User: What is the target, and where does the binder sit?

Expert: It is a hydrophobic surface binding protein from Rhizopus, possibly just one domain. The site spans neighbouring helices and a loop. Structures and binding outcomes here are all computed, not measured.

User: The target sequence is: MRFTPFALASTFAIAASAATLNPRASVEVQSCVNDLTSLQDQLKATSNAVNTYLSAAGSEGAVGVLNSEQALINAVDGASASCCTIHSAVFADEAASFISVAQVLAVDVESALNAMIAKKAEFDAVESTTPAVKADLQKLQPKVNTLTGCILTAMPESRHNDVTEYIAKINSAFSDVNTAFEN

The starting minibinder, with 68 residues, is: SLDVMIDMAMYDYLLARFKEKLSEYEDHVASGAGDASDEGRARHAKLERDLPHIKVLMAYYQGLLDNA

The two are predicted to dock like this:
């Protein structure tokens, strides 16, 4: 009996609440991809907040950047909470969309960290602001490393070279921002 | 948790750093250097410009600690 068409319609209603890319993907993979998409949105919001900051806005304007960095740290923790539940490699049909999200994540992290470097002089011009921004970067880096380690674990071994390349780009961006904020 | 302890230690460190900056202003005023030389007057003006920014950041991190 093909009773599945309306059952599939009910499944689609449930999937609509999850905003998934593939209704066959495991709940853990769907949650991870959804949280990585939310993290990408926050990375863009943080890049915009940093790119908009000018020293004329003083420390009150810098609090806007610091708040966006707290939201970014929380989004990384949220993504880790879902992505680190994946303890074995995903199936090949799940891997393509997962690798695509990992690639975009690396680009978005690079963009946010490069924005911080470009704005270092604006933060330096306002007393005590640079130490605050630096502290958030130091908090962010190990949390991103945790997340990318979980993403690597979830990838089939045939994709590990691609993911390792994306991780290397993220690590290089953190090295650059750490050098710029060394004082 | 370890993450919460690390966060609170970081916020305490930043608050201590900002309190040192506030104490630098108080010590400068108590010394009378702001009335004694051109260098003292310039330093006093700088500390007065910086003080509101330090206070904003202190309030921010104290708020984070209070809600942790």
């Amino acid at each position: 009996m093909r009773f599945t068409p309306f059952a599939l319609a009910s499944t689609f209603a449930i999937a609509a609440s999850a905003a998934t890319l593939n209704p066959r993907a495991s709940v853990e993979v769907q949650s991870c991809v959804n949280d990585l998409t939310s993290l990408q949105d926050q990375l863009k919001a943080t890049s915009n907040a940093v790119n908009t900051y000018l020293s004329a806005a003083g420390s009150e304007g810098a609090v806007g950047v610091l708040n966006s960095e707290q939201a970014l740290i929380n989004a990384v923790d949220g993504a880790s909470a879902s992505c680190c539940t994946i303890h074995s490699a995903v199936f090949a049909d799940e891997a393509a969309s997962f690798i695509s999200v990992a690639q975009v994540l690396a680009v978005d992290v690079e963009s946010a960290l490069n924005a911080m470097i470009a704005k270092k002089a604006e933060f330096d011009a306002v007393e005590s602001t640079t130490p605050a921004v630096k502290a958030d970067l130091q908090k962010l880096q190990p949390k991103v490393n945790t997340l990318t380690g979980c993403i690597l674990t979830a990838m089939p071994e045939s994709r590990h070279n691609d993911v390792t390349e994306y991780i290397a780009k993220i690590n290089s961006a953190f090295s650059d921002v750490n050098t710029a904020f060394e004082n | 948790s370890l993450d919460v302890m690390i966060d609170m230690a970081m916020y305490d460190y930043l608050l201590a750093r900002f309190k040192e900056k506030l104490s630098e202003y108080e010590d400068h005023v108590a010394s009378g250097a702001g009335d004694a030389s051109d260098e003292g007057r310039a330093r006093h003006a700088k500390l007065e410009r910086d003080l509101p920014h330090i206070k904003v950041l202190m309030a921010y991190y104290q708020g984070l600690l209070d809600n942790a």

The first trial puts methionine in place of binder Glu24, which makes no steady contact, and aspartate in place of His53, which touches target Gly58, Ser59 and Val126 and hydrogen-bonds to Ser59. Is binding predicted to weaken or strengthen?

Expert: To weaken, so the starting design remains the current lead. Asp53 keeps the Ser59 bonds and Met24 touches nothing steadily, while binder Leu14 loses target Ala132 and Ala135. The contacts don't show which swap is responsible.

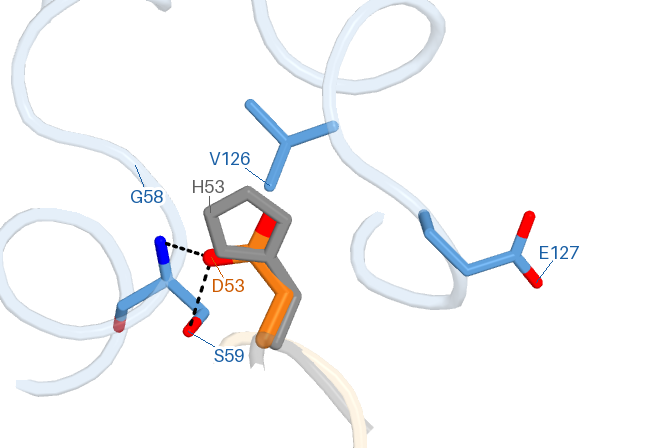
Aspartate in place of His53 near target Gly58, Ser59, Val126 and Glu127, with the old side chain gray, the new one orange and target residues blue. Throughout, dashed lines are the polar contacts of just the one model drawn; some don't hold up in repeat predictions, and the text doesn't count them.

User: Take aspartate in place of His53 again, with serine in place of non-contacting Ala16 and lysine in place of Arg17, which rests on target Pro131. Will the target be bound less tightly?

Expert: No, about equally tightly in the prediction, so nothing carries forward. Asp53 again bonds to Ser59, and neither Ser16 nor Lys17 makes steady contact. Aspartate seems tolerable, which casts some suspicion on Met24 earlier.

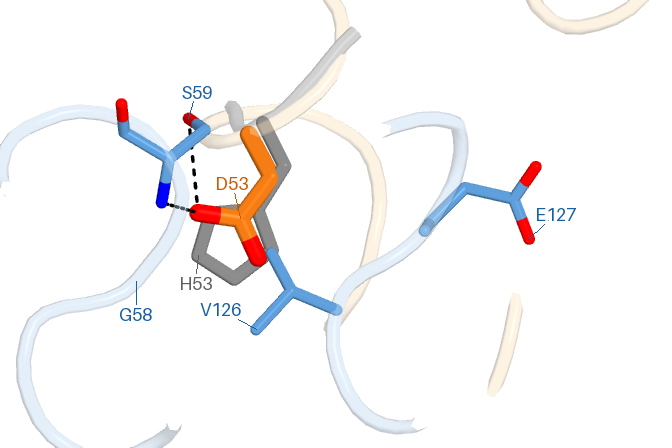
Aspartate in place of His53, with target Gly58, Ser59, Val126 and Glu127.

User: Next come glutamine in place of Asp3, glutamine in place of Leu14 and methionine in place of Val56. The originals contact, respectively, target Lys143 through a salt bridge; Pro131, Ala132 and Ala135; and Ser59 and Glu60. Should this count as gaining binding?

Expert: No, it loses predicted binding heavily, and no reliable complex emerges. A polar glutamine may suit that proline and alanine patch poorly, but any of the swaps could contribute.

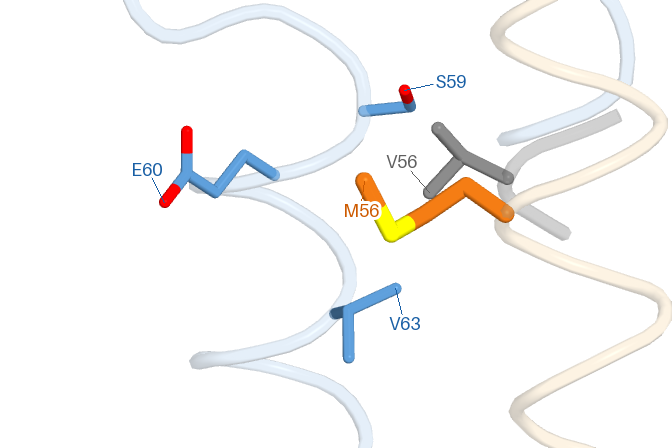
Methionine in place of Val56, with target Ser59, Glu60 and Val63.

User: What about tryptophan in place of Phe18, phenylalanine in place of Tyr60 and isoleucine in place of Tyr61? Phe18 touches target Ser128, Tyr60 lies on Val63 and Leu66 and hydrogen-bonds to Asn67, and Tyr61 meets Ala132. Weaker or stronger?

Expert: Weaker, as modelled. Trp18 adds a hydrogen bond to Ser128, but Phe60 lacks the hydroxyl for Asn67, Ile61 makes no steady contact, and binder Asp7 loses its salt bridge to target Lys139. These losses probably outweigh the new bond.

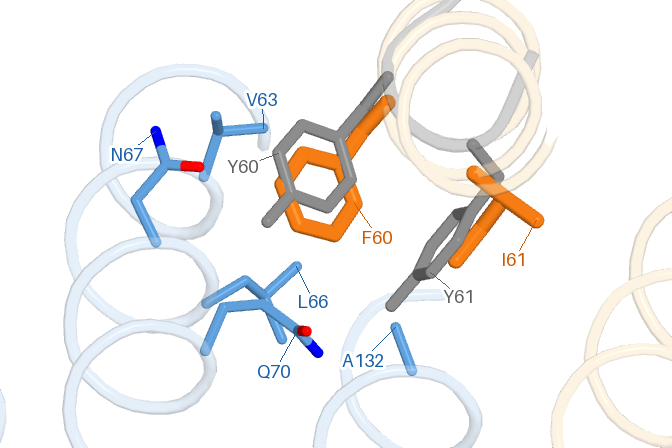
Phenylalanine in place of Tyr60 and isoleucine in place of Tyr61, with target Val63, Leu66, Asn67, Gln70 and Ala132.

User: Now histidine in place of Asp50, which sits against the like-charged target Glu127, and threonine in place of His53, the partner of target Ser59. Is looser binding expected?

Expert: Yes, far looser, with no trustworthy predicted arrangement. Removing a repulsion sounds helpful, but histidine is bulkier than aspartate, and threonine's branch may fit badly beside Ser59. Neither explanation is tested alone.

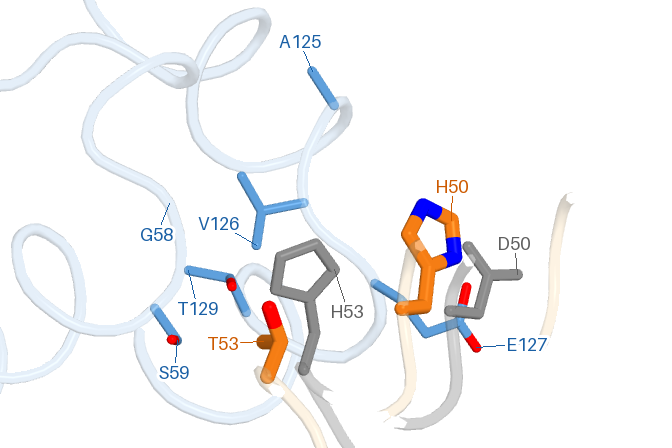
Histidine in place of Asp50 and threonine in place of His53, with target Gly58, Ser59, Val126 and Glu127.

User: Consider phenylalanine in place of Leu14, tyrosine in place of Phe18 and serine in place of His53. The originals touch the target's Pro131 patch, Ser128 and the Ser59 region, respectively. Is this a gain-of-binding variant?

Expert: Yes, the predicted gain is large, and it becomes the current lead. Ser53 bonds to Ser59 and touches target Glu127, Phe14 meets Ser128, and Tyr18 has no steady contact. Binder Ile6 now reaches target Gln138 and Lys139. A smaller residue at 53 may let the binder settle differently, though the credit belongs to the set.

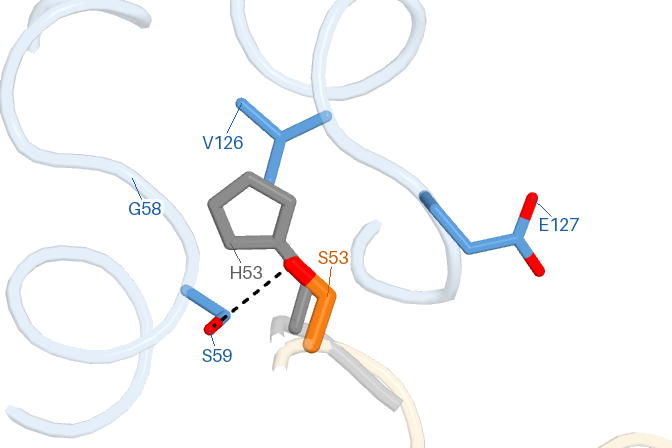
Serine in place of His53, with target Gly58, Ser59, Val126 and Glu127.

User: On that design, try tyrosine in place of Ile6, isoleucine in place of Val56 and isoleucine in place of Leu57. They currently touch target Gln138 and Lys139, Ser59 and Glu60, and Ser128, respectively. Does the association weaken or strengthen?

Expert: Neither, by prediction, so the current lead stays. Tyr6 bonds to the backbone of target Ala135, and both isoleucines keep the old contacts. Binder Met10 and Tyr13 lose target Pro131, perhaps offsetting the new bond.

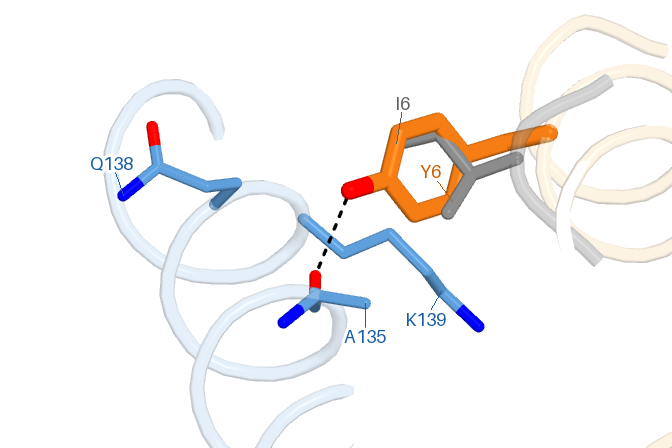
Tyrosine in place of Ile6, with target Ala135, Gln138 and Lys139.

User: Then threonine in place of Ser53, which bonds to target Ser59, and leucine in place of Tyr60, which covers target Val63 and Leu66 and bonds to the latter's backbone. Will the target be held less tightly?

Expert: Yes, predicted binding falls. Thr53 touches Ser59 without the hydrogen bond, Leu60 only grazes target Leu66 and Asn67, and binder Val56 loses its contacts. Both swaps remove hydrogen bonds, so either could be costly.

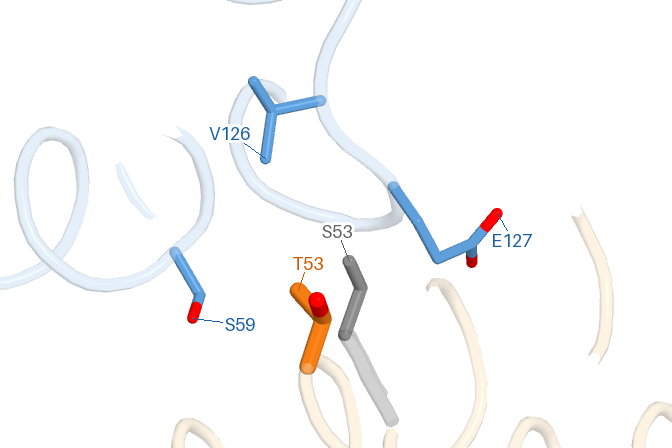
Threonine in place of Ser53, with target Ser59, Val126 and Glu127.

User: Would threonine in place of Ile6, which lies on target Gln138 and Lys139, plus lysine in place of Tyr61, on target Ala132, gain binding?

Expert: No, it is predicted to lose binding. Thr6 retains only Lys139. Lys61 forms a salt bridge with target Asp136 but also approaches the positive Lys139. Reduced packing and that repulsion plausibly outweigh the bridge.

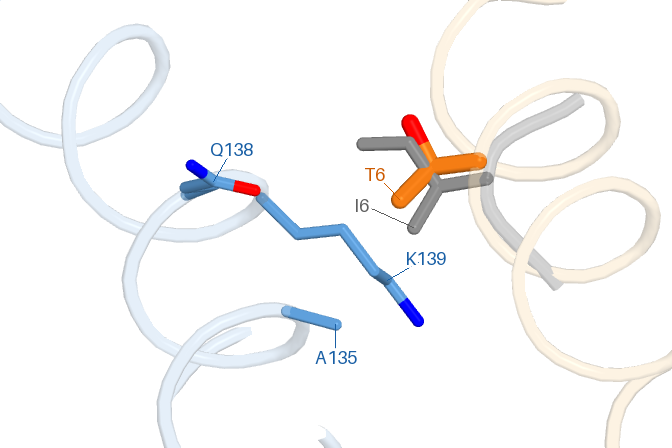
Threonine in place of Ile6, with target Ala135, Gln138 and Lys139.

User: Next is tyrosine in place of Leu2, which brushes target Pro142, and leucine in place of Phe14, which touches target Ser128. Weaker or stronger?

Expert: Stronger in the prediction, making this the current lead. Tyr2 lies against target Gln138 and Pro142 and bonds to the Gln138 backbone. The restored Leu14 hardly meets Ser128, but binder Ile6 and Met10 gain target Ala135 and Ala132, and binder Lys21 pairs with target Glu127. Either swap might seat the first helix better.

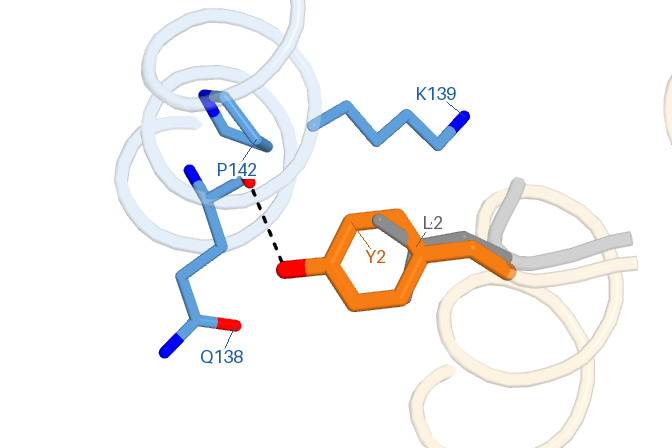
Tyrosine in place of Leu2, with target Gln138, Lys139 and Pro142.

User: Suppose we put arginine in place of Leu14, now only grazing target Ser128, and tryptophan in place of Tyr61, on target Ala132. Is binding expected to loosen?

Expert: Yes, greatly, and no dependable complex is predicted. Charge beside a nonpolar patch or extra bulk against Ala132 could be responsible. The earlier variant with glutamine at 14 fared similarly, though it too carried other swaps.

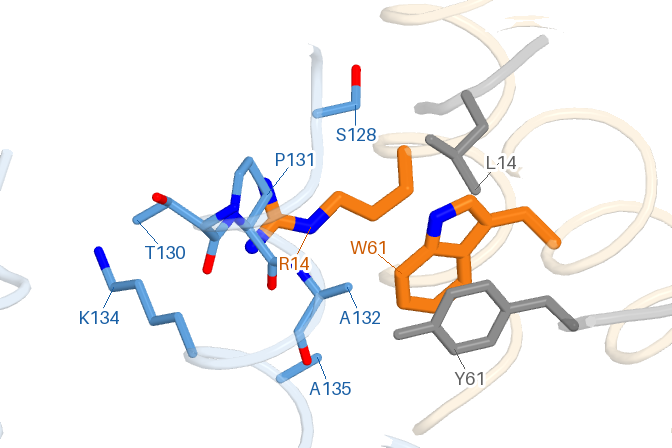
Arginine in place of Leu14 and tryptophan in place of Tyr61, laid onto the earlier design's pose, with target Ser128, Pro131, Ala132 and Ala135.

User: How about valine in place of Asp3 and lysine in place of Arg17? Asp3 forms a salt bridge with target Lys143 but sits near target Asp77, and Arg17 pairs with target Glu127. Is that a gain?

Expert: No, predicted binding is neutral, and the swaps are not kept. Val3 touches target Lys139, Lys17 only skims Glu127 and Ser128, and binder Tyr2 shifts toward Lys139 and Lys143. Both bridges seem dispensable, perhaps because the Asp77 repulsion also disappears.

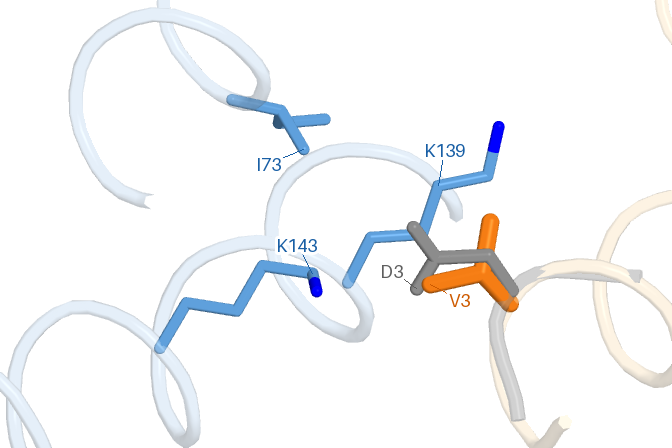
Valine in place of Asp3, with target Ile73, Lys139 and Lys143.

User: Now glutamine in place of Tyr2, alanine in place of Gly34 and aspartate in place of Ser53. Tyr2 contacts target Gln138 and Pro142, Gly34 is a non-contacting loop residue, and Ser53 bonds to target Ser59 and the Glu127 backbone. Does binding weaken or strengthen?

Expert: Neither, as computed. Gln2 and Ala34 make no steady contact, while Asp53 preserves bonding to Ser59. Tyr2 may therefore matter less than its contacts suggest.

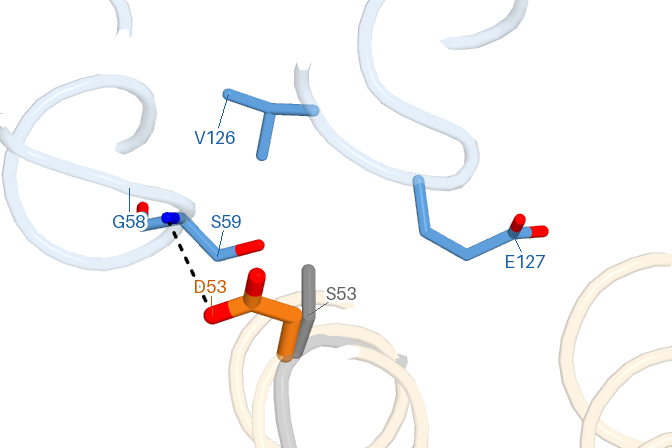
Aspartate in place of Ser53, with target Gly58, Ser59, Val126 and Glu127.

User: From the same starting contacts, will histidine in place of Tyr2 and asparagine in place of Ser53 bind less tightly?

Expert: No, about equally tightly in the model. His2 lightly touches target Gln138, Lys139 and Pro142, and Asn53 bonds to target Ser59. Several short polar side chains apparently serve there.

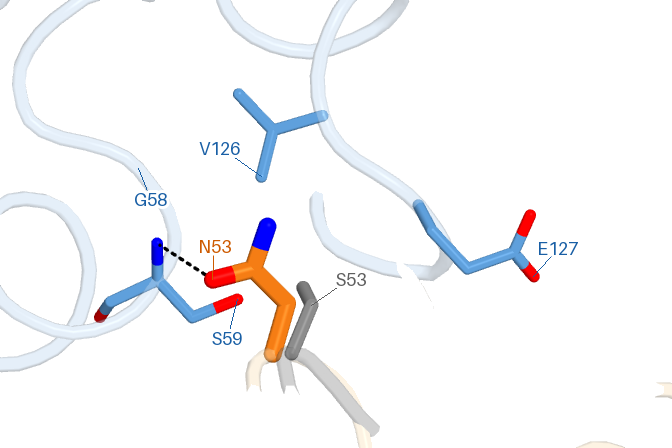
Asparagine in place of Ser53, with target Gly58, Ser59, Val126 and Glu127.

User: Take isoleucine in place of Tyr2, glutamate in place of Val56 and isoleucine in place of Leu64. The originals touch target Gln138 and Pro142, Ser59 and Glu60, and Gln70, respectively. Does this gain binding?

Expert: No, the prediction is neutral. Ile2 makes no steady contact and Ile64 scarcely reaches Gln70. Glu56 bonds to Ser59 and the Glu60 backbone, possibly compensating as binder Ser53 loses its own Ser59 bonds.

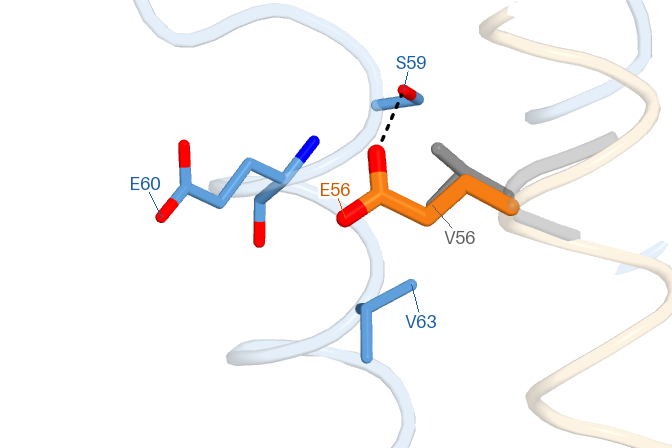
Glutamate in place of Val56, with target Ser59, Glu60 and Val63.

User: Which design comes out best?

Expert: The current lead, predicted to bind far better than the start. It carries tyrosine in place of Leu2, tyrosine in place of Phe18 and serine in place of His53, with Leu14 restored.

Its sequence is: SYDVMIDMAMYDYLLARYKEKLSEYEDHVASGAGDASDEGRARHAKLERDLPSIKVLMAYYQGLLDNA

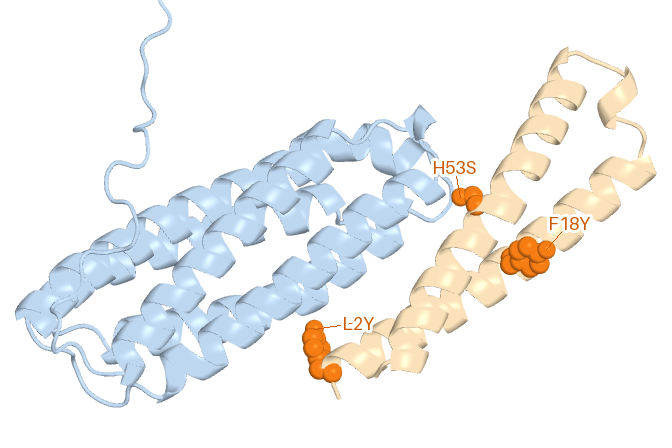
The whole final complex, with the target pale blue, the binder pale orange and side chains that differ from the start as orange spheres.

User: So what does this target want from a binder?

Expert: The predictions favor nonpolar packing flanked by polar contacts. Binder Ile6, Met10 and Tyr13 cover the target's Pro131, Ala132 and Ala135, with a hydrophobic residue at 14 nearby. Binder Asp7 pairs with target Lys139, and Arg17 and Lys21 with target Glu127.

On the binder's second helix, they favor a short polar residue at 53 bonding to target Ser59, tyrosine at 60 over target Val63 and Leu66, and tyrosine at 61 against Ala132. Binder positions 2, 3, 17 and 56 look more forgiving.

They disfavor variants with glutamine or arginine at 14, threonine at 6 or 53, histidine at 50, or a replacement for Tyr60 or Tyr61. Every trial combines swaps, so these preferences remain inferences.